Designing a minibinder against bacterial dUTPase

Target, a bacterial deoxyuridine 5'-triphosphate nucleotidohydrolase: MANDAIVQSDTHLAPNDPDGEPGAGEVGPLEMQVRQIDPDLALPAYAKPGDAGLDLRSTIDVTLDPGGGRALVPTGLAVAIPAGHAGFVLPRSGLALRSGVTVTNAPGLIDAGYRGELRVILANTDPHEAVEVKRGDRIAQLVVQRVAHVTLVPVDELSPSERGEGGFGHSGR

Starting binder, 69 residues: STAEEFELLYEFLQYIDRQAQKALESGDKKKFKKLEKLSQEFVKFMNQPFDKEEFEKFKEEYEKIVKSN

Predicted structure:
């Protein structure tokens, strides 16, 4: 079983790989092509091991007016998200807490086929204080995640679940 | 910009992006670069107070690029 052989065993379960390719333990990080539309900004990096998001930076200076002021902020990057994955543009919690700035389309879904510049819609929810965004500021984060692609099968009724029919009491149709 | 103006402009930006993607996929690198530059300038325009005459100039430039070969 998975945990019983963690250190000494070559009992790595091969992934679903019918070619018998050597073990899944050799899988490196997922590679993603990136094009620097703005070459003067450094490429994003994960700040610490285990971080889920790559920091996205503003290419522009912009002032977000109080009371819901919005701006479309370019990041100077385009990416080729690998097939079977999607990108999610999420707020940075520190920016939201300190300044009341949010990403209004969060989570911003980036399809694997999108090749345009990544842009972030920022809004200032503070009713009184303007927020200055400066070029180079970290304004959002990009998370790349595997996503399921489903085929819809139309039915008249859904299959029962442990929770569904026993728990709701209403018809649920 | 009002919310309606911002949405109108964002919709137009999506047209620019779709044509840029089409140009990239067809290997038309020159048209792709022109549309990418146009989108960058348009984003700057979107973040400023709305100017109807300037928006019309963007639409004219877009049409010229899309029709070029």
């Amino acid at each position: 079983m998975a945990n019983d052989a963690i250190v000494q065993s070559d009992t790595h379960l091969a992934p679903n790989d019918p070619d018998g390719e050597p073990g899944a333990g050799e899988v490196g990080p997922l590679e993603m092509q990136v094009r620097q539309i703005d070459p003067d900004l450094a490429l994003p990096a994960y700040a610490k091991p285990g971080d889920a998001g790559l920091d996205l930076r503003s290419t522009i200076d912009v002032t977000l007016d109080p009371g819901g002021g919005r701006a479309l902020v370019p990041t100077g990057l385009a990416v080729a998200i690998p097939a079977g994955h999607a990108g999610f543009v999420l707020p940075r919690s520190g920016l939201a807490l300190r300044s009341g700035v949010t990403v209004t389309n969060a989570p911003g879904l980036i399809d694997a086929g999108y090749r345009g510049e990544l842009r972030v819609i920022l809004a200032n929810t503070d009713p009184h204080e303007a927020v200055e965004v400066k070029r180079g500021d970290r304004i959002a984060q990009l998370v790349v995640q595997r996503v399921a692609h489903v085929t819809l099968v139309p039915v008249d009724e859904l299959s029962p679940s442990e929770r569904g029919e026993g728990g709701f009491g209403h018809s649920g149709r | 910009s009002t919310a309606e103006e911002f949405e109108l402009l964002y919709e137009f930006l999506q047209y620019i992006d779709r044509q840029a993607q089409k140009a990239l996929e067809s290997g038309d690198k020159k048209k792709f670069k022109k549309l990418e530059k146009l989108s960058q300038e348009f984003v700057k325009f979107m973040n400023q107070p709305f100017d109807k005459e300037e928006f019309e100039k963007f639409k004219e430039e877009y049409e010229k690029i899309v029709k070029s070969n």

The site comprised target strand residues R35, R70, A71, L72, P74, R119 and I121, with loop residues I37, I60 and G113 through E117. The binder faced it with two helices, and its D17 and E36 began in salt bridges with target R119 and R35, respectively. Every structure and binding outcome here was computed, not measured. Each variant was built on the best design so far, the incumbent, and compared with it.

1. Once A3P and F32W were made, the binder was predicted to grip more tightly. Its P3 grazed target R70, as alanine had, and W32 lay against target R35, perhaps offering the arginine a broader aromatic face. Binder F6 also gained contact with target R70 and A71. Both mutations were carried forward, their contributions unseparated.

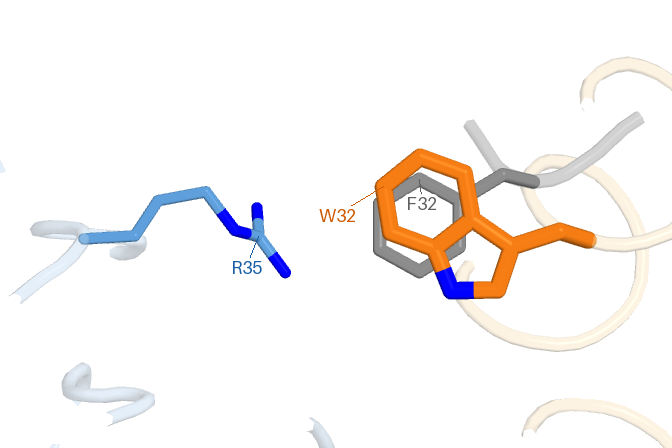
F32W beside target R35, with the old side chain gray, the new one orange and target residues blue. Dashes in these pictures mark polar contacts in a single prediction; the text goes by what most predictions agree on, which may be fewer bonds.

2. For Y10V, L13H and V43R, predicted affinity declined steeply. The original side chains had covered target L72, P74, R119 and I121, but the variant could not be placed reliably. Lost hydrophobic cover, or a new arginine near target R119, may have been responsible. The incumbent stayed.

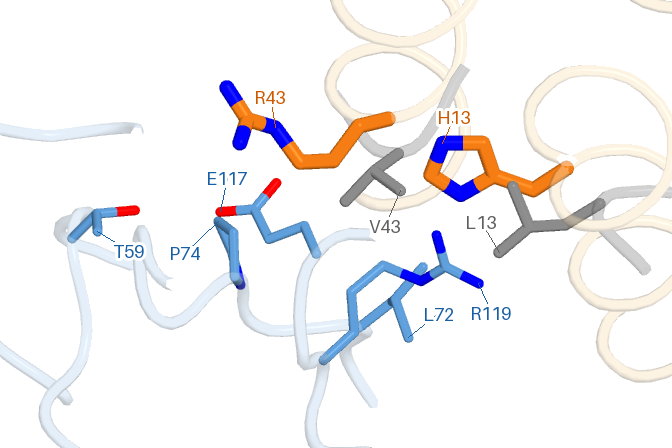
V43R and L13H with target L72, P74, E117 and R119.

3. With P3I and F6Y, the binder was expected to bind far worse. Its F6 had rested against target R70, A71, L72 and I121, with P3 at the edge of R70. No trustworthy binding geometry emerged to show which change mattered, and both were dropped.

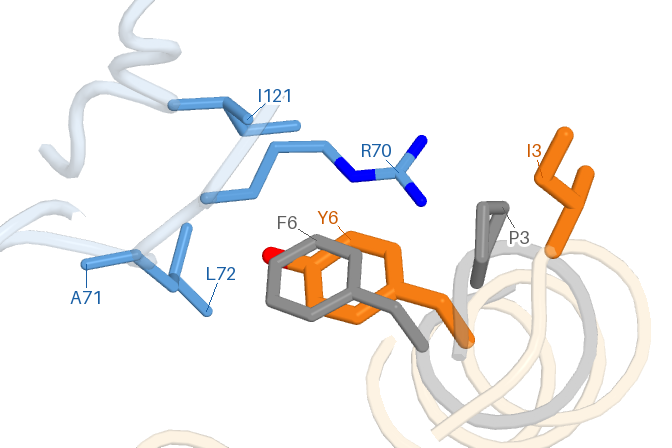
F6Y and P3I with target R70, A71, L72 and I121.

4. After P3L and E36M, the modelled grip was much looser. Binder L3 made fuller contact with target R70, but M36 only brushed target R35, G116 and E117, and binder F6 left target A71. Methionine could not replace glutamate's salt bridge to R35, a plausible cost. Neither mutation was kept.

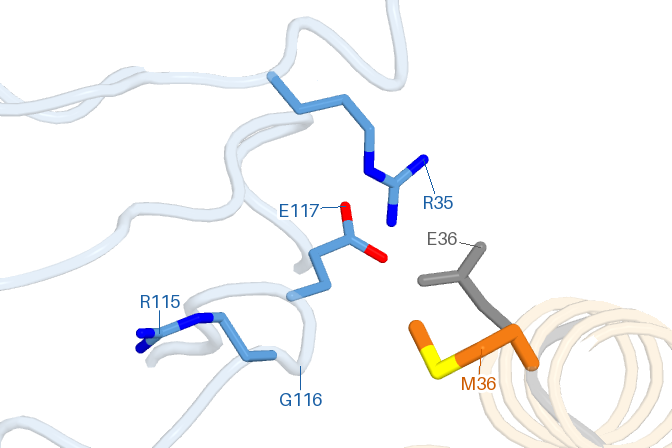
E36M near target R35, R115, G116 and E117, with the old binder laid onto the new pose.

5. F6Y with L13F left predicted affinity about level, and the incumbent stood. Of phenylalanine's target partners, Y6 retained only R70, while F13 added L72 to its contact with R119. Binder D17 gained a hydrogen bond to target Y114. Gains may have offset losses, and tyrosine at position 6 was evidently tolerable in this company.

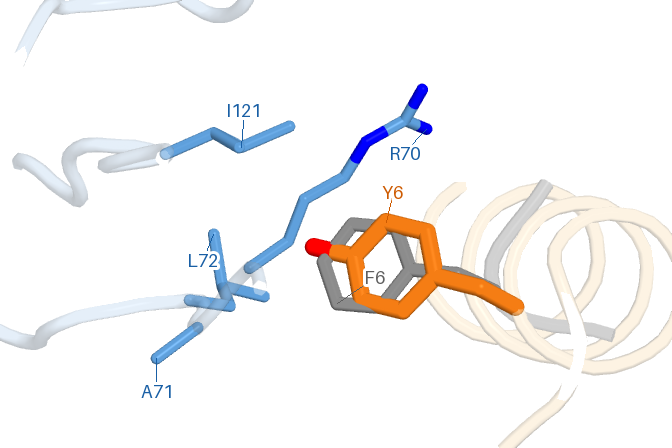
F6Y with target R70, A71, L72 and I121.

6. With F6Q and Y10G, the binder was predicted to bind worse. Its Q6 hydrogen-bonded to target R70, but G10 had no lasting contact, so neither position still covered target L72 and I121. The polar bond probably could not repay the loss of both aromatic rings, and the variant was discarded.

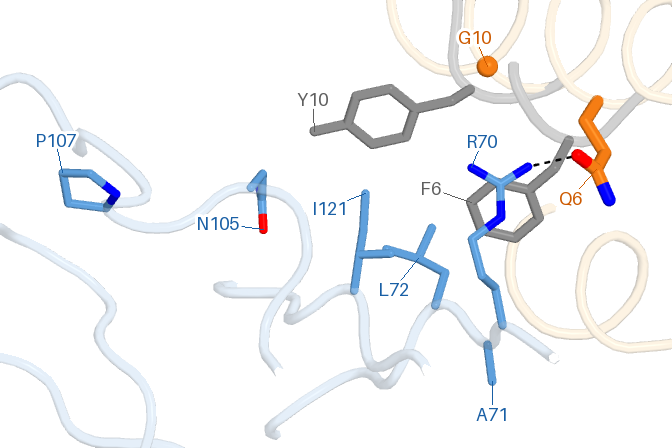
F6Q and Y10G with target R70, A71, L72 and I121.

7. Once E7D and L13I were made, the computed grip tightened. Binder E7 had lacked a stable partner, whereas the shorter D7 formed a salt bridge with target R70. Position 13 shifted from target R119 to L72, a natural partner for isoleucine. Although binder V43 lost target L72 and binder N47 lost target A71, this became the incumbent.

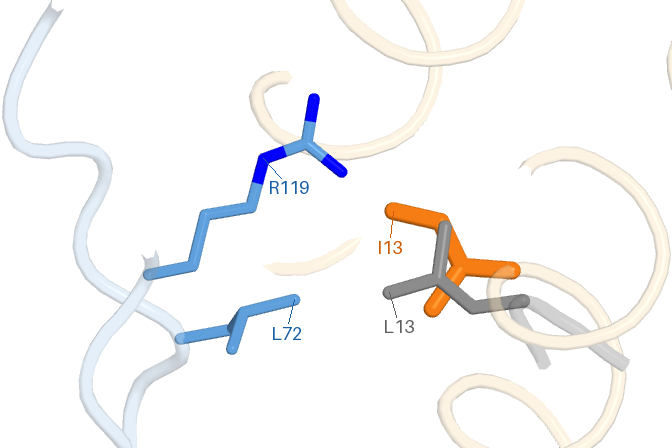
L13I with target L72 and R119.

8. Q21N, E25D and E36D together improved predicted affinity, and all were retained. Binder N21 kept glutamine's hydrogen bonds to the backbone of target G113 and R115 while also nestling against Y114 and R115. Binder D36 preserved the bridge to target R35, and D25 gave up a faint contact with target G113. Elsewhere, binder I13 reached target R119, and binder D17 hydrogen-bonded to target Y114. The shorter amide may have let the helix sit closer to the loop.

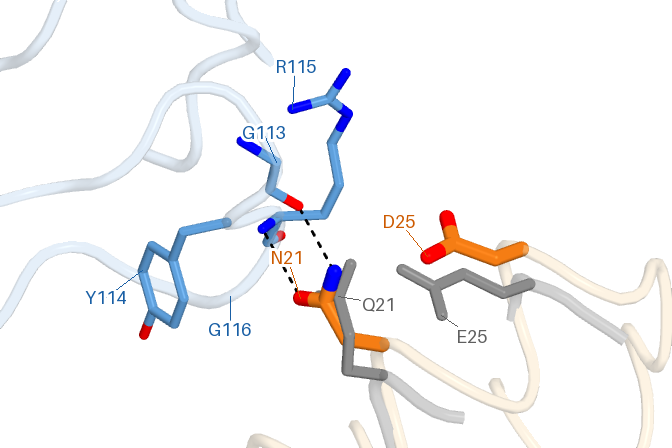
Q21N and E25D beside target G113, Y114, R115 and G116.

9. With K44P and Q48S, the binder was expected to bind about equally well. Neither position engaged the target consistently, before or after. Binder N47 regained target A71 and binder D17 lost target Y114, suggesting that the latter contact was not decisive. The mutations were not adopted.

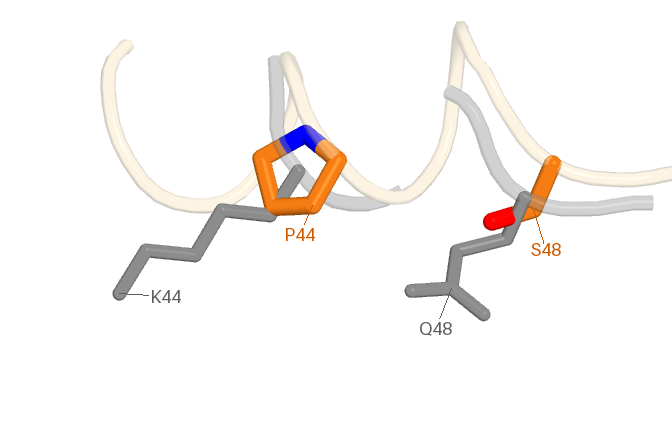
K44P and Q48S, with no target residue close enough to be drawn.

10. After D7N and N21F, the predicted hold was far weaker. Binder N7 reduced the salt bridge with target R70 to a hydrogen bond. Binder F21 leaned on target G113, but its ring could not hydrogen-bond to the loop backbone, and binder I13 lost target R119. Either polar loss could have mattered, and the incumbent remained.

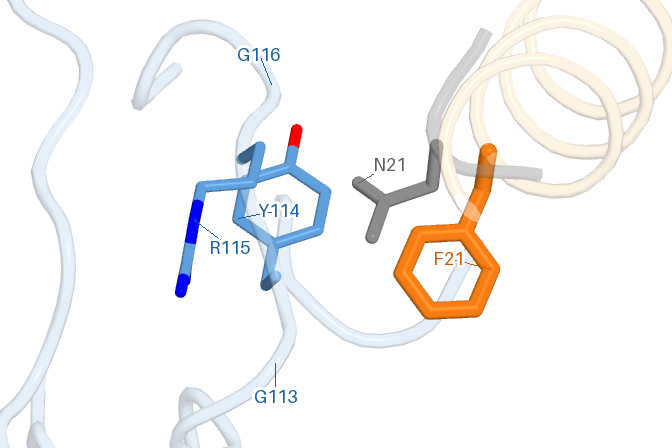
N21F beside target G113, Y114, R115 and G116.

11. For I13R and N21Q, computed affinity fell sharply. Binder R13 still touched target L72 but brought positive charge close to target R119. Binder Q21 retained only the backbone bond to target G113, and binder F6 lost target I121. Since glutamine had served in earlier incumbents, charge repulsion was a reasonable suspect. Both mutations were dropped.

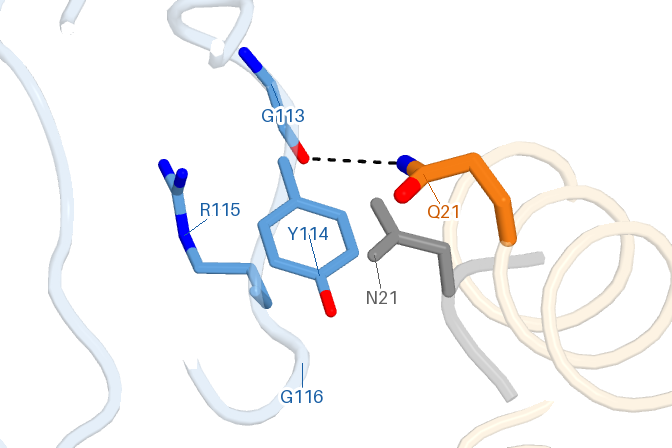
N21Q beside target G113, Y114, R115 and G116.

12. With N21Y and M46H, the binder was predicted to bind much worse. Its H46 met target L72, as methionine had, though with a more polar surface. Binder Y21 merely skimmed target G113 and lost the backbone hydrogen bonds, which seemed the likelier cause. This variant was also set aside.

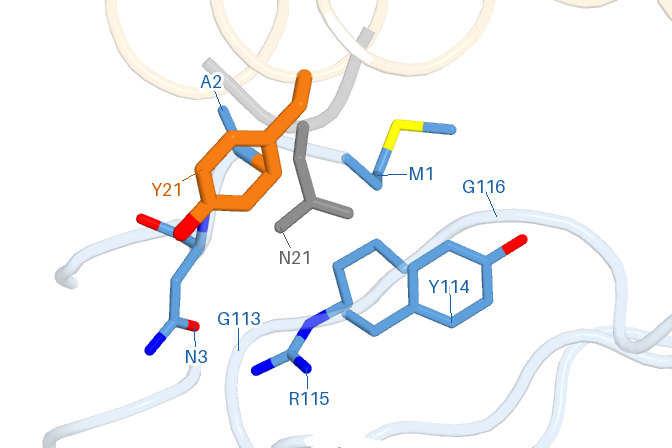
N21Y with target M1 through N3 and G113 through G116.

13. Once P3E, D7G and N21Y were made, the modelled grip loosened greatly. Binder E3 touched target R70 without the backbone hydrogen bond that P3 had by then acquired, and G7 abandoned the salt bridge. Binder Y21 lay against target R115 without bonding to the loop. Polar anchoring thus weakened at both ends of the first helix, and the incumbent held.

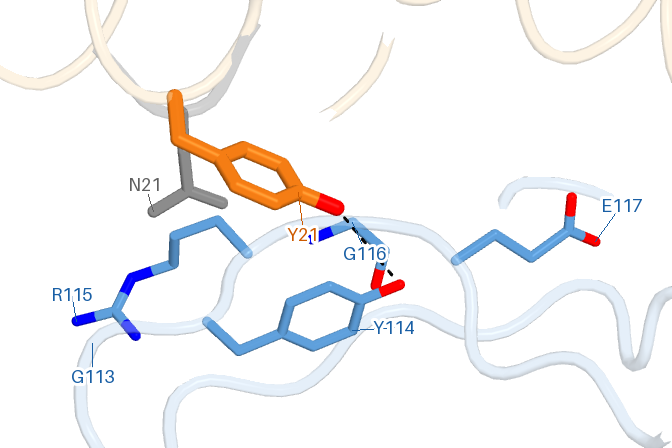
N21Y beside target G113 through E117.

14. Y10F, N21G and V43T brought a large decline in predicted affinity and were rejected. Binder F10 still covered target L72 and I121, while T43 stayed against target P74 and hydrogen-bonded to R119 where valine had simply touched it. Binder G21 lost all persistent contact, pointing again, without proof, to the missing amide.

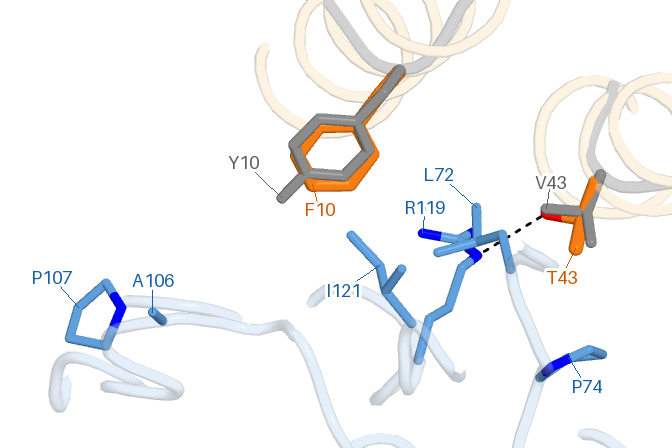
Y10F and V43T with target L72, P74, R119 and I121.

15. With F6M and L24V, the binder was expected to bind far worse, and neither was kept. Its F6 had contacted target R70, A71 and I121, and its L24 had met target R115. A flexible methionine and a shorter valine might have filled those spaces poorly, but the modelled placement was too uncertain to tell.

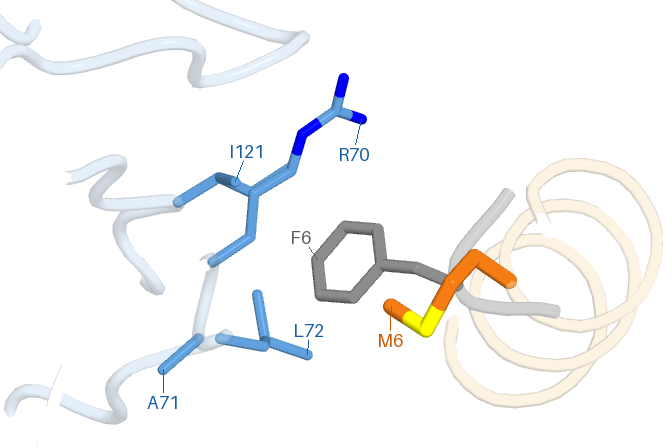
F6M with target R70, A71, L72 and I121.

Variant 8 was the best overall, combining A3P, E7D, L13I, Q21N, E25D, F32W and E36D. It was predicted to bind far better than the starting design, with a confidently modelled interface.

Final binder: STPEEFDLLYEFIQYIDRQANKALDSGDKKKWKKLDKLSQEFVKFMNQPFDKEEFEKFKEEYEKIVKSN

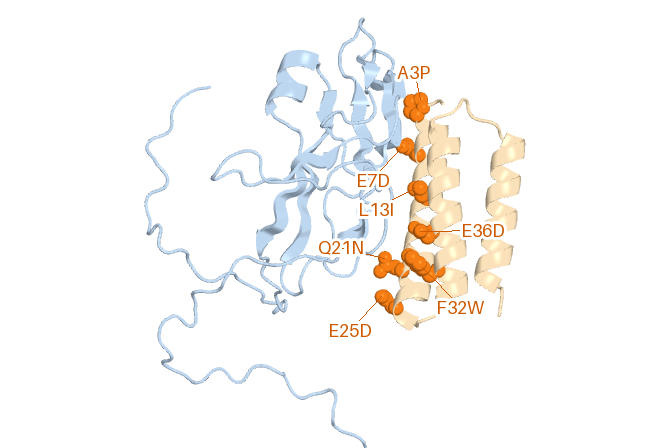
The final complex, with the target pale blue, the binder pale orange and side chains that differ from the start as orange spheres.

For this target, the predictions favored hydrophobic cover over A71, L72, P74 and I121, supplied by binder F6, Y10, I13, V43 and M46. They favored acidic side chains at binder positions 7, 17 and 36, facing target R70, R119 and R35, and a short amide at 21 to bond with the backbone of target G113 and R115. Binder P3, L24 and W32 lay against target arginines, while binder S39 and N47 hydrogen-bonded to target R119 and the L72 backbone, respectively.

Because mutations always came in groups, the warnings were inferences too. The predictions disfavored variants that put positive charge near target R119, removed an acid from a salt bridge, gave up the aromatic ring at binder position 6 or 10, replaced binder P3, or placed an aromatic residue or glycine at binder position 21.